A nanobody against a ryanodine receptor Ryr domain-containing protein

The starting design is a nanobody that lays its third binding loop, CDR3, across the helices of its target, a ryanodine receptor Ryr domain-containing protein. All structures and outcomes here are computed predictions, untested by experiment.

Target: MNSVTEIAKIAHEANRAYCETIGDYSQDTWTCCEQWQRDSAINGVKAIGAEIVTRPEQSHENWLKEKEETGWVWGPDKVPSKKLHPCMVPFDKLPKNQQMKDRLFFTIVTTLLGR

Starting nanobody: QVQLVESGGGMVQPGGSLRLSCAASGFTLSKHYTSWVRRAPGKGPEWVSTIEPGGGSTSYADSVKGRFTISRDNAKNTLYLQMNSLKPEDTALYYCATELEPNGGLSIHWGQGTQVTVSS

A model of the two together, with the target as the first chain:
Amino acid sequence: MNSVTEIAKIAHEANRAYCETIGDYSQDTWTCCEQWQRDSAINGVKAIGAEIVTRPEQSHENWLKEKEETGWVWGPDKVPSKKLHPCMVPFDKLPKNQQMKDRLFFTIVTTLLGR
Amino acid sequence: QVQLVESGGGMVQPGGSLRLSCAASGFTLSKHYTSWVRRAPGKGPEWVSTIEPGGGSTSYADSVKGRFTISRDNAKNTLYLQMNSLKPEDTALYYCATELEPNGGLSIHWGQGTQVTVSS
Repeated sequence: MNSVTEIAKIAHEANRAYCETIGDYSQDTWTCCEQWQRDSAINGVKAIGAEIVTRPEQSHENWLKEKEETGWVWGPDKVPSKKLHPCMVPFDKLPKNQQMKDRLFFTIVTTLLGR
Repeated sequence: QVQLVESGGGMVQPGGSLRLSCAASGFTLSKHYTSWVRRAPGKGPEWVSTIEPGGGSTSYADSVKGRFTISRDNAKNTLYLQMNSLKPEDTALYYCATELEPNGGLSIHWGQGTQVTVSS
């Protein structure tokens, strides 16, 4: 059985490979990325394992709620001075490549946890 | 571990000045959008100011333009808010917040806040 850290590494590397298919080469390998990214992936695995996170869209929903509470609305570009953000939409309306990042992580983790 | 710790709050008279600090650990501040947000008594959160990653372009809420200045010291991994010409309506709990993209999603990390009280 894969450890929490092994699952997190697999999910990180899969996401990095996906990002490269859409032209995003900015993600570092598991060993070279900043510690917060490894910690976030590990904590994400733990949260799914503990059933605190049960759906792939939950991260976006939490982010959206926090932005709405501070008065942000949709705009075609991120413009903090006007509180505009292009991701101020329901999960299903996000660009498919953005949706896929959340779905990929969740699917890999739940599969490796035997669910 | 991502951590944000605000400091520098206190009591000050109207017209006074304070400088808030937000010490970040576990990530590089200059690579992310980082903001000040405040919560006045009995009110919801209010965005105050944002500094952009890299070159550090800044933006401000209309209510604080010309009085507040956001800045970042990359060597100290610390965000600042210089608050001048303070008014009673600036009384609030001030938080720093950073946007991170863990696992391809978006999330916001908050500090515990530092209290600013402006009264005569």

Numbering runs sequentially along each chain, not by an antibody scheme. The binder's Val2, Phe27, His32, Leu100 and Pro102 gather around target Trp36, and CDR3 also reaches target Trp63, Lys67 and Phe105. Binder Tyr33 and Trp47 meet the target loop around Pro80, while the framework rests against target Glu66, Glu69 and Thr70.

The first mutant combines Asn103Tyr and Gly105Gln in CDR3. Asn103 lies against target Phe105, and Gly105 grazes target Ser59, Gln98 and Asp102. Predicted binding is weaker than for the starting design. No reliable pose emerges; two larger side chains may be hard to fit together here.

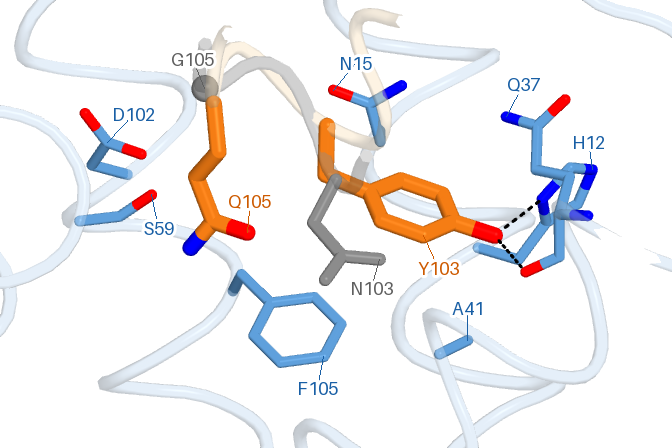
Asn103Tyr and Gly105Gln near target Ser59 and Phe105, with old side chains gray, new ones orange and target residues blue. Each close-up shows one of several predicted models, with close polar atoms joined by dashes; only those that persist from model to model count as bonds in the text.

Next come Thr50Met in CDR2 and Gly104Trp in CDR3. Thr50 touches target Pro80, and the Gly104 backbone hydrogen-bonds to target Gln98. The pair is predicted to be neutral and is not kept. Met50 contacts target Trp72 and Pro80, and Trp104 covers target Ser40, Ala41 and Phe105. Binder Asn103 leaves Phe105 for target Asn15 and Gln27, so the new packing may merely replace the old.

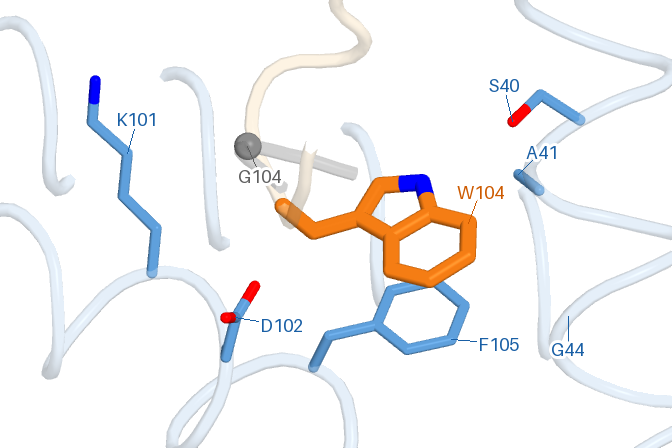
Gly104Trp with target Ser40, Ala41 and Phe105.

Lys31His changes a CDR1 residue that forms a salt bridge with target Glu34. Its partner, Leu106Gln, changes a CDR3 residue that leans on target Trp63 and Cys87 and bonds through its backbone to target Ser59. The mutant ranks lower. Its placement is uncertain, but losing either the charge pair or the nonpolar packing could account for this.

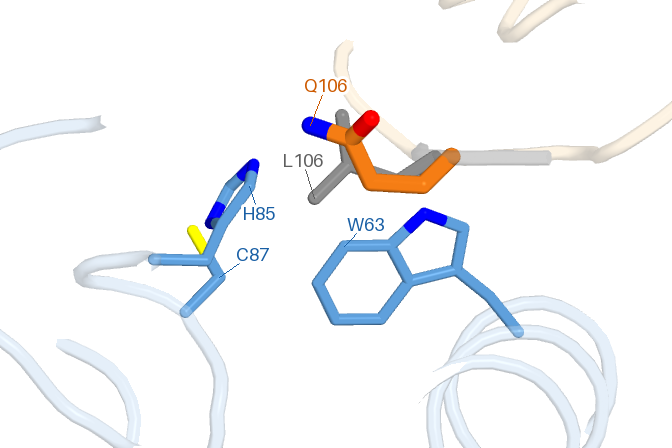
Leu106Gln beside target Trp63, His85 and Cys87.

Asn103Phe and Gly105Lys revisit the asparagine on target Phe105 and the glycine near target Asp102. Together they are predicted to diminish binding. There is no dependable structure to inspect, though giving up the small, flexible glycine may again be a cost.

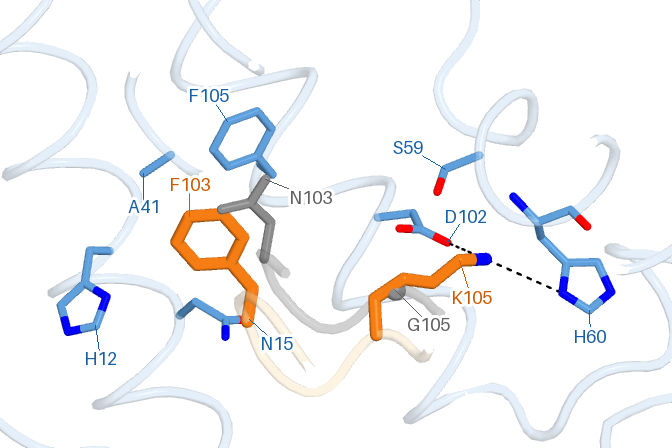
Asn103Phe and Gly105Lys near target Asp102 and Phe105.

His32Met in CDR1 and Glu101Ser in CDR3 both border target Trp36, which His32 presses against and Glu101 only brushes. Predicted binding is reduced. The new contacts cannot be assigned, but a flexible methionine may suit the flat tryptophan less well than a histidine ring does.

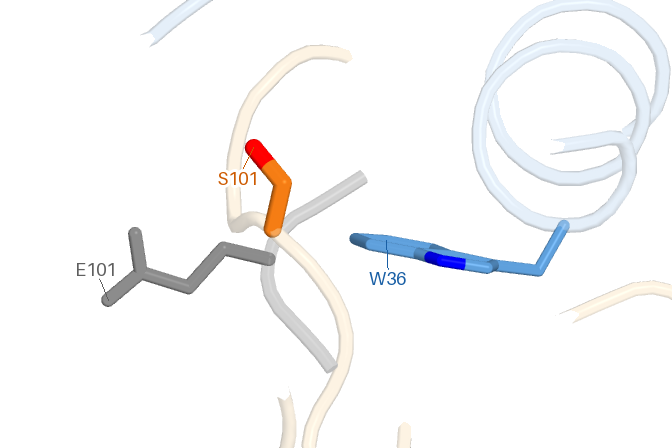
Glu101Ser beside target Trp36.

Asn103Tyr with Leu106Phe puts aromatic rings at two sites, one facing target Phe105 and the other target Trp63 and Cys87. The combination is predicted to be deleterious. The binder finds no convincing position, possibly because a rigid ring fits poorly in the leucine's place.

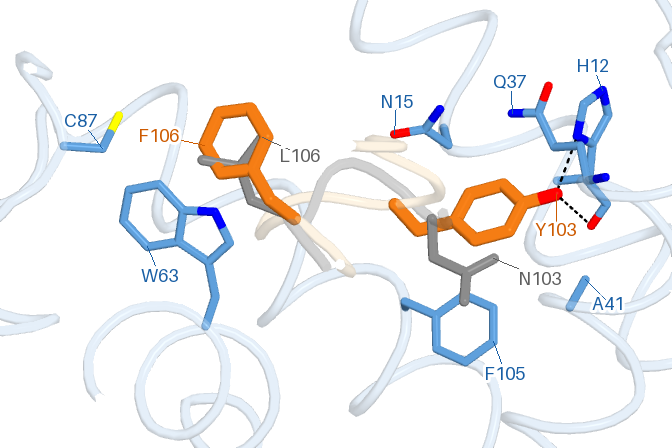
Asn103Tyr and Leu106Phe with target Trp63, Cys87 and Phe105.

Gly55Asp alters a CDR2 residue with no lasting target contact, while Pro102Arg replaces a proline resting on target Trp36. This mutant ranks lower than the starting design. Its pose is unresolved, so contacts offer no explanation.

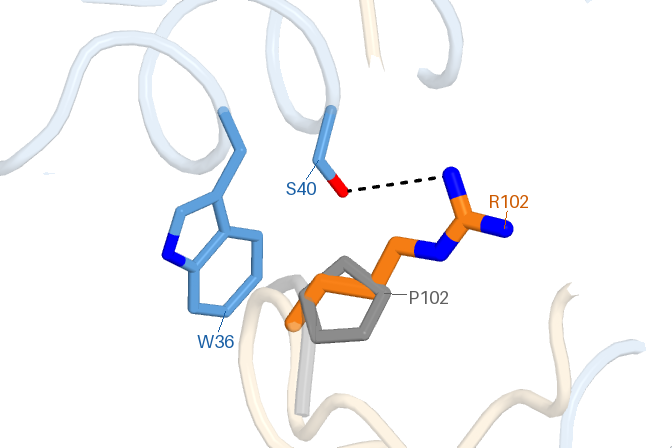
Pro102Arg near target Trp36 and Ser40.

Asn103Tyr, at the contact with target Phe105, is now paired with Leu106Asp, at the contact with target Trp63 and Cys87. Predicted binding is weaker, with no trustworthy pose. Burying a charge is usually costly, and the decline of all three mutants lacking Leu106 suggests that leucine suits this spot, although none changes it alone.

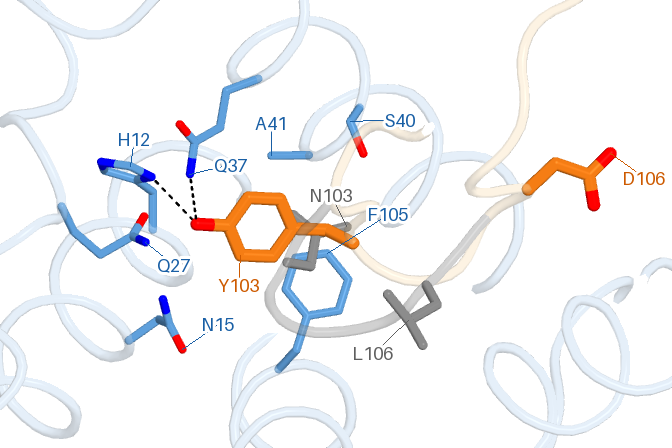
Asn103Tyr and Leu106Asp with target His12, Asn15 and Phe105.

Pro102Glu and Ser107Arg add opposite charges to CDR3, where Pro102 sits on target Trp36 and Ser107 skims target Trp63. The pair is predicted to boost binding and becomes the best design so far. Glu102 touches and hydrogen-bonds to target Ser40, while Arg107 still only skims Trp63. Binder Glu99 gains a hydrogen bond to target Trp63, although Gly104 loses target Gln98 and Leu106 loses target Cys87. The new polar contacts, or a loop freed from proline's constraint, may explain the gain.

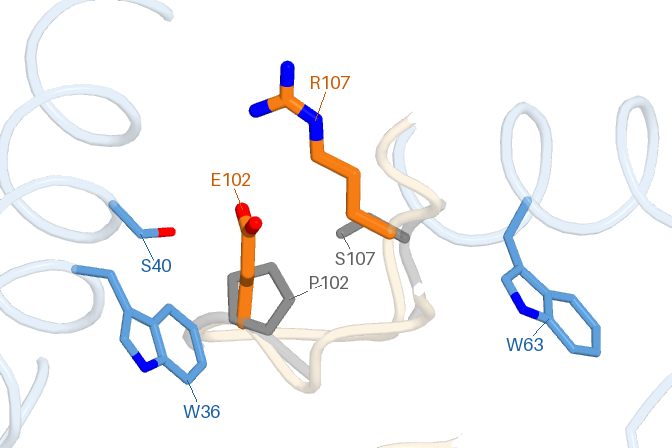
Pro102Glu and Ser107Arg with target Trp36, Ser40 and Trp63.

On this new background come Ser59Val in CDR2 and Glu99Asp in CDR3. Binder Ser59 touches target Ser81; Glu99 contacts target Trp63 and forms salt bridges with target Lys67 and Lys78. Predicted binding is greatly reduced, and no clear arrangement is found. The shorter aspartate might not reach its partners in this setting, or valine might sit badly against the polar target loop.

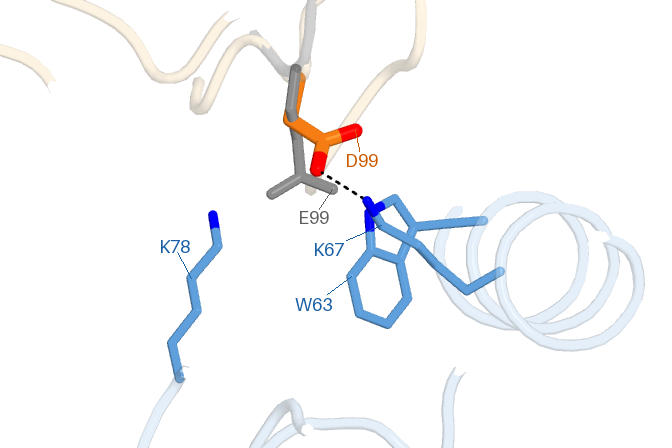
Glu99Asp among target Trp63, Lys67 and Lys78.

Another mutant joins Asn103Tyr to Ile108Lys. Asn103 still meets target Phe105, and Ile108 nestles against target Trp63, Glu66 and Lys67. It ranks higher, and both substitutions are carried forward. Tyr103 hydrogen-bonds to target His12 and Asn15 and fits against target Ser40, Ala41 and Phe105, while Lys108 hardly reaches target Glu66. The binder shifts: its His32 and Ser35 gain hydrogen bonds to target Glu34 and Lys83, respectively, and its Lys31 loses the salt bridge. A ring tipped with a hydroxyl seems well suited to this partly polar site. Yet the same tyrosine appeared in three lower-ranked mutants, so its value probably depends on the surrounding loop.

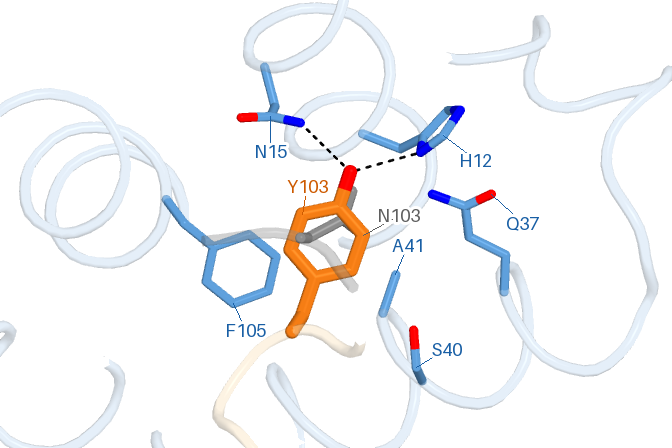
Asn103Tyr among target His12, Asn15, Ser40, Ala41 and Phe105.

Glu102Asp shortens the side chain lying on target Ser40, and Arg107Ser removes an arginine that now hydrogen-bonds to the backbone of target Trp36. The pair is predicted to be deleterious. Asp102 touches target Trp36 and bonds to target Gln37, but Ser107 holds no stable contact. The binder moves again, losing contacts with target Thr70, Ser81 and Lys83 while gaining others. One or both longer side chains may help maintain the previous orientation.

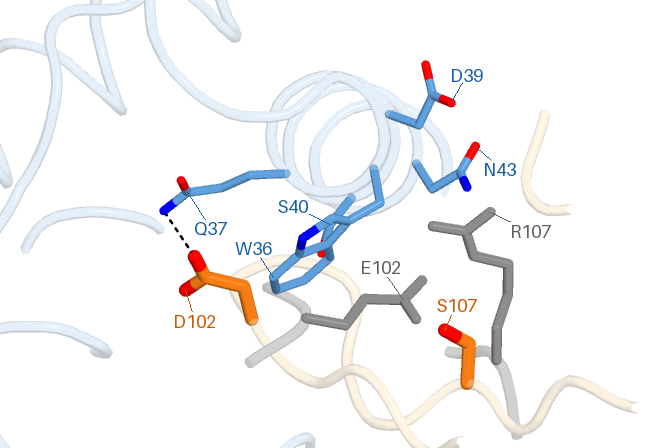
Glu102Asp and Arg107Ser near target Trp36, Gln37 and Ser40.

Tyr33Ile and Gly104Ser affect separate patches. Tyr33 in CDR1 covers target Pro80 and Ser81, and the Gly104 backbone now bonds to target Ser59 and Asn62. The mutant ranks far lower than the best design so far and cannot be placed with confidence. Aromatic rings often stack well on proline, so losing Tyr33 is one plausible cause.

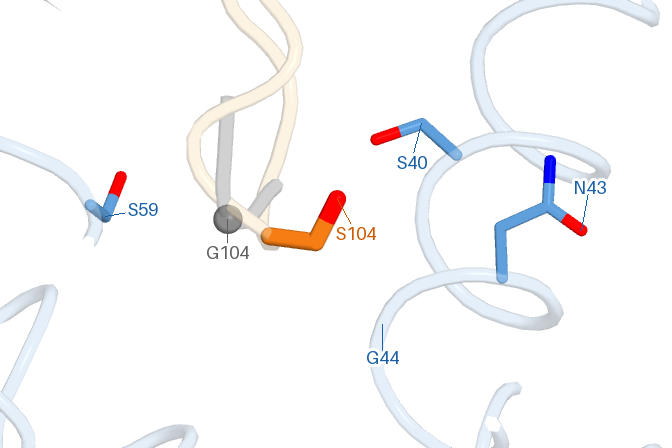
Gly104Ser with target Ser40, Asn43, Gly44 and Ser59.

In the mutant carrying Phe27His and Gly105Asn, the outgoing CDR1 phenylalanine contacts target Trp36, and the glycine lightly touches target Ser59 and Asn62. Predicted binding is much weaker, leaving the geometry in doubt. A more polar ring may pack less well on the tryptophan, and every mutant replacing Gly105 has ranked lower, which hints that the loop needs glycine there.

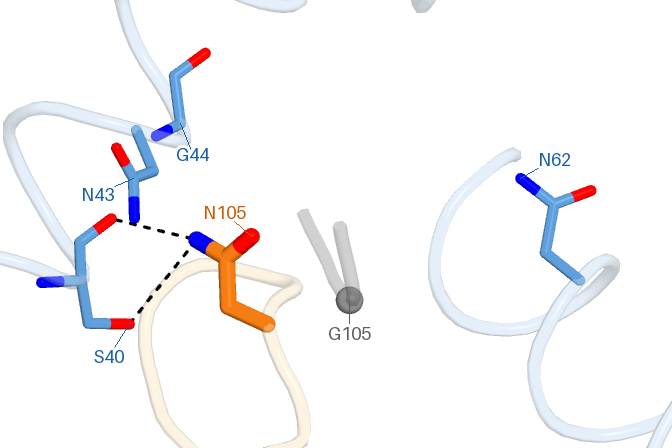
Gly105Asn near target Asn43, Gly44 and Asn62.

Thr28Leu changes a CDR1 residue whose backbone bonds to target Glu34, and Tyr103His changes the ring spanning target His12, Asn15 and Phe105. These substitutions are predicted to diminish binding sharply. No firm pose is available, but histidine is probably too short to reproduce the tyrosine's contacts. The leucine may also contribute.

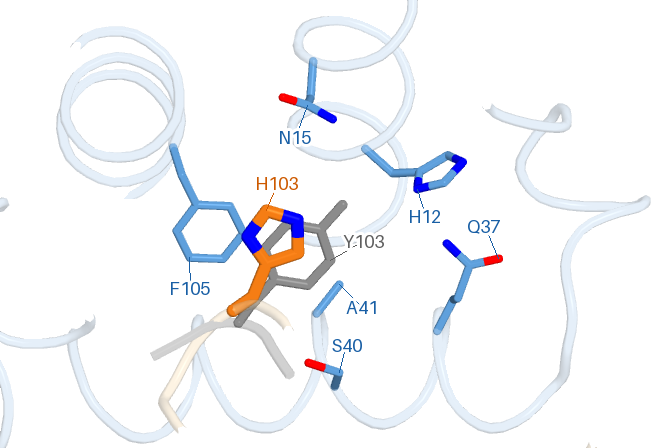
Tyr103His among target His12, Asn15 and Phe105.

Tyr33Phe and Ser59Arg face the same target loop, where Tyr33 meets target Pro80 and both binder residues touch target Ser81. The mutant ranks far lower, and its contacts remain undefined. Since the ring is retained, the missing hydroxyl or the bulky, charged arginine could be responsible.

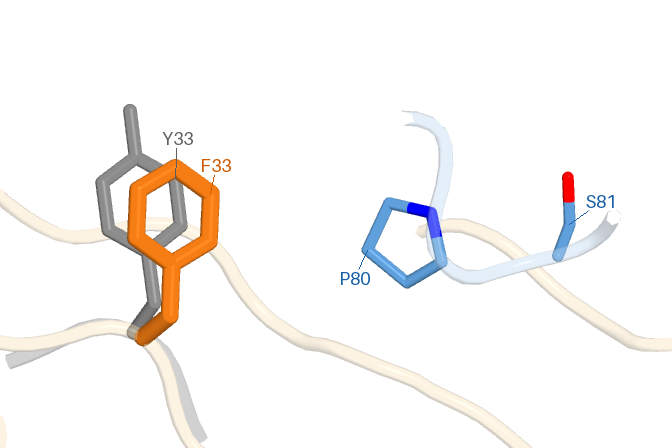
Tyr33Phe beside target Pro80 and Ser81.

Glu99Asp returns alongside Gly104Ile. Glu99 now forms salt bridges with target Lys67 and Lys83 and a hydrogen bond with target Trp72, while the Gly104 backbone bonds to target Ser59 and Asn62. Predicted binding is improved, and both substitutions are kept. Ile104 settles against target Gly44, Val53 and Phe105 and retains the backbone bond to Asn62, and binder Tyr103 adds a backbone bond to target Ser40. Asp99 only grazes target Trp72. The new nonpolar packing plausibly outweighs the lost salt bridges, although the two effects are not separated.

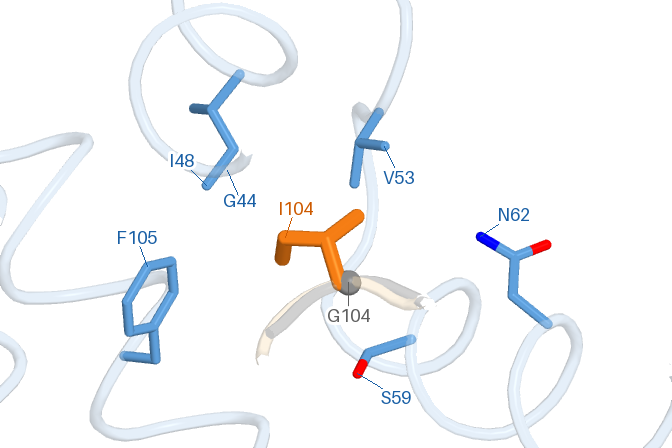
Gly104Ile with target Gly44, Val53, Asn62 and Phe105.

This mutant is the best overall and ranks far higher than the start. It carries Glu99Asp, Pro102Glu, Asn103Tyr, Gly104Ile, Ser107Arg and Ile108Lys, all in CDR3, and its interface is predicted with confidence.

Final nanobody: QVQLVESGGGMVQPGGSLRLSCAASGFTLSKHYTSWVRRAPGKGPEWVSTIEPGGGSTSYADSVKGRFTISRDNAKNTLYLQMNSLKPEDTALYYCATDLEEYIGLRKHWGQGTQVTVSS

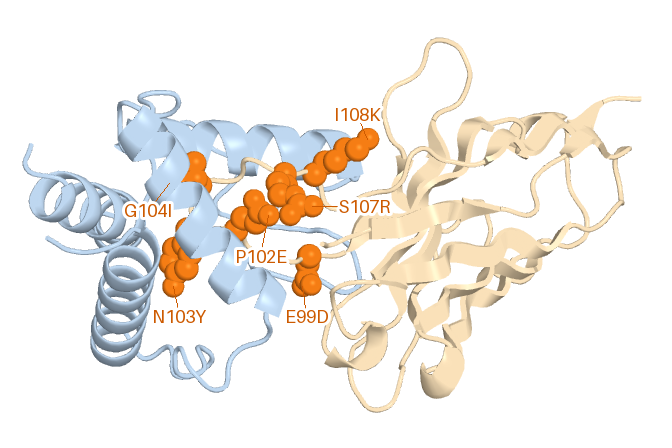
The whole final complex, with the target pale blue, the binder pale orange and side chains that differ from the start as orange spheres.

The predictions favor a CDR3 that fills the helical surface around target Phe105. In the best design, binder position 103 supplies an aromatic ring with a hydroxyl for target His12 and Asn15, position 104 a branched nonpolar side chain for target Gly44 and Val53, and position 102 a glutamate against target Ser40. These arrived with Lys108, Asp99 and Arg107, respectively, so the evidence supports the combinations rather than any single residue.

Around this center, the predictions favor keeping binder Phe27 and His32 as rings against target Trp36, binder Tyr33 and a small Ser59 against the target's Pro80 and Ser81 loop, and framework Arg39 and Trp110 against target Glu69. They argue against replacing binder Gly105 or Leu106, shrinking Tyr103, or shortening Glu102 and Arg107 together, with the caution that each warning comes from paired substitutions.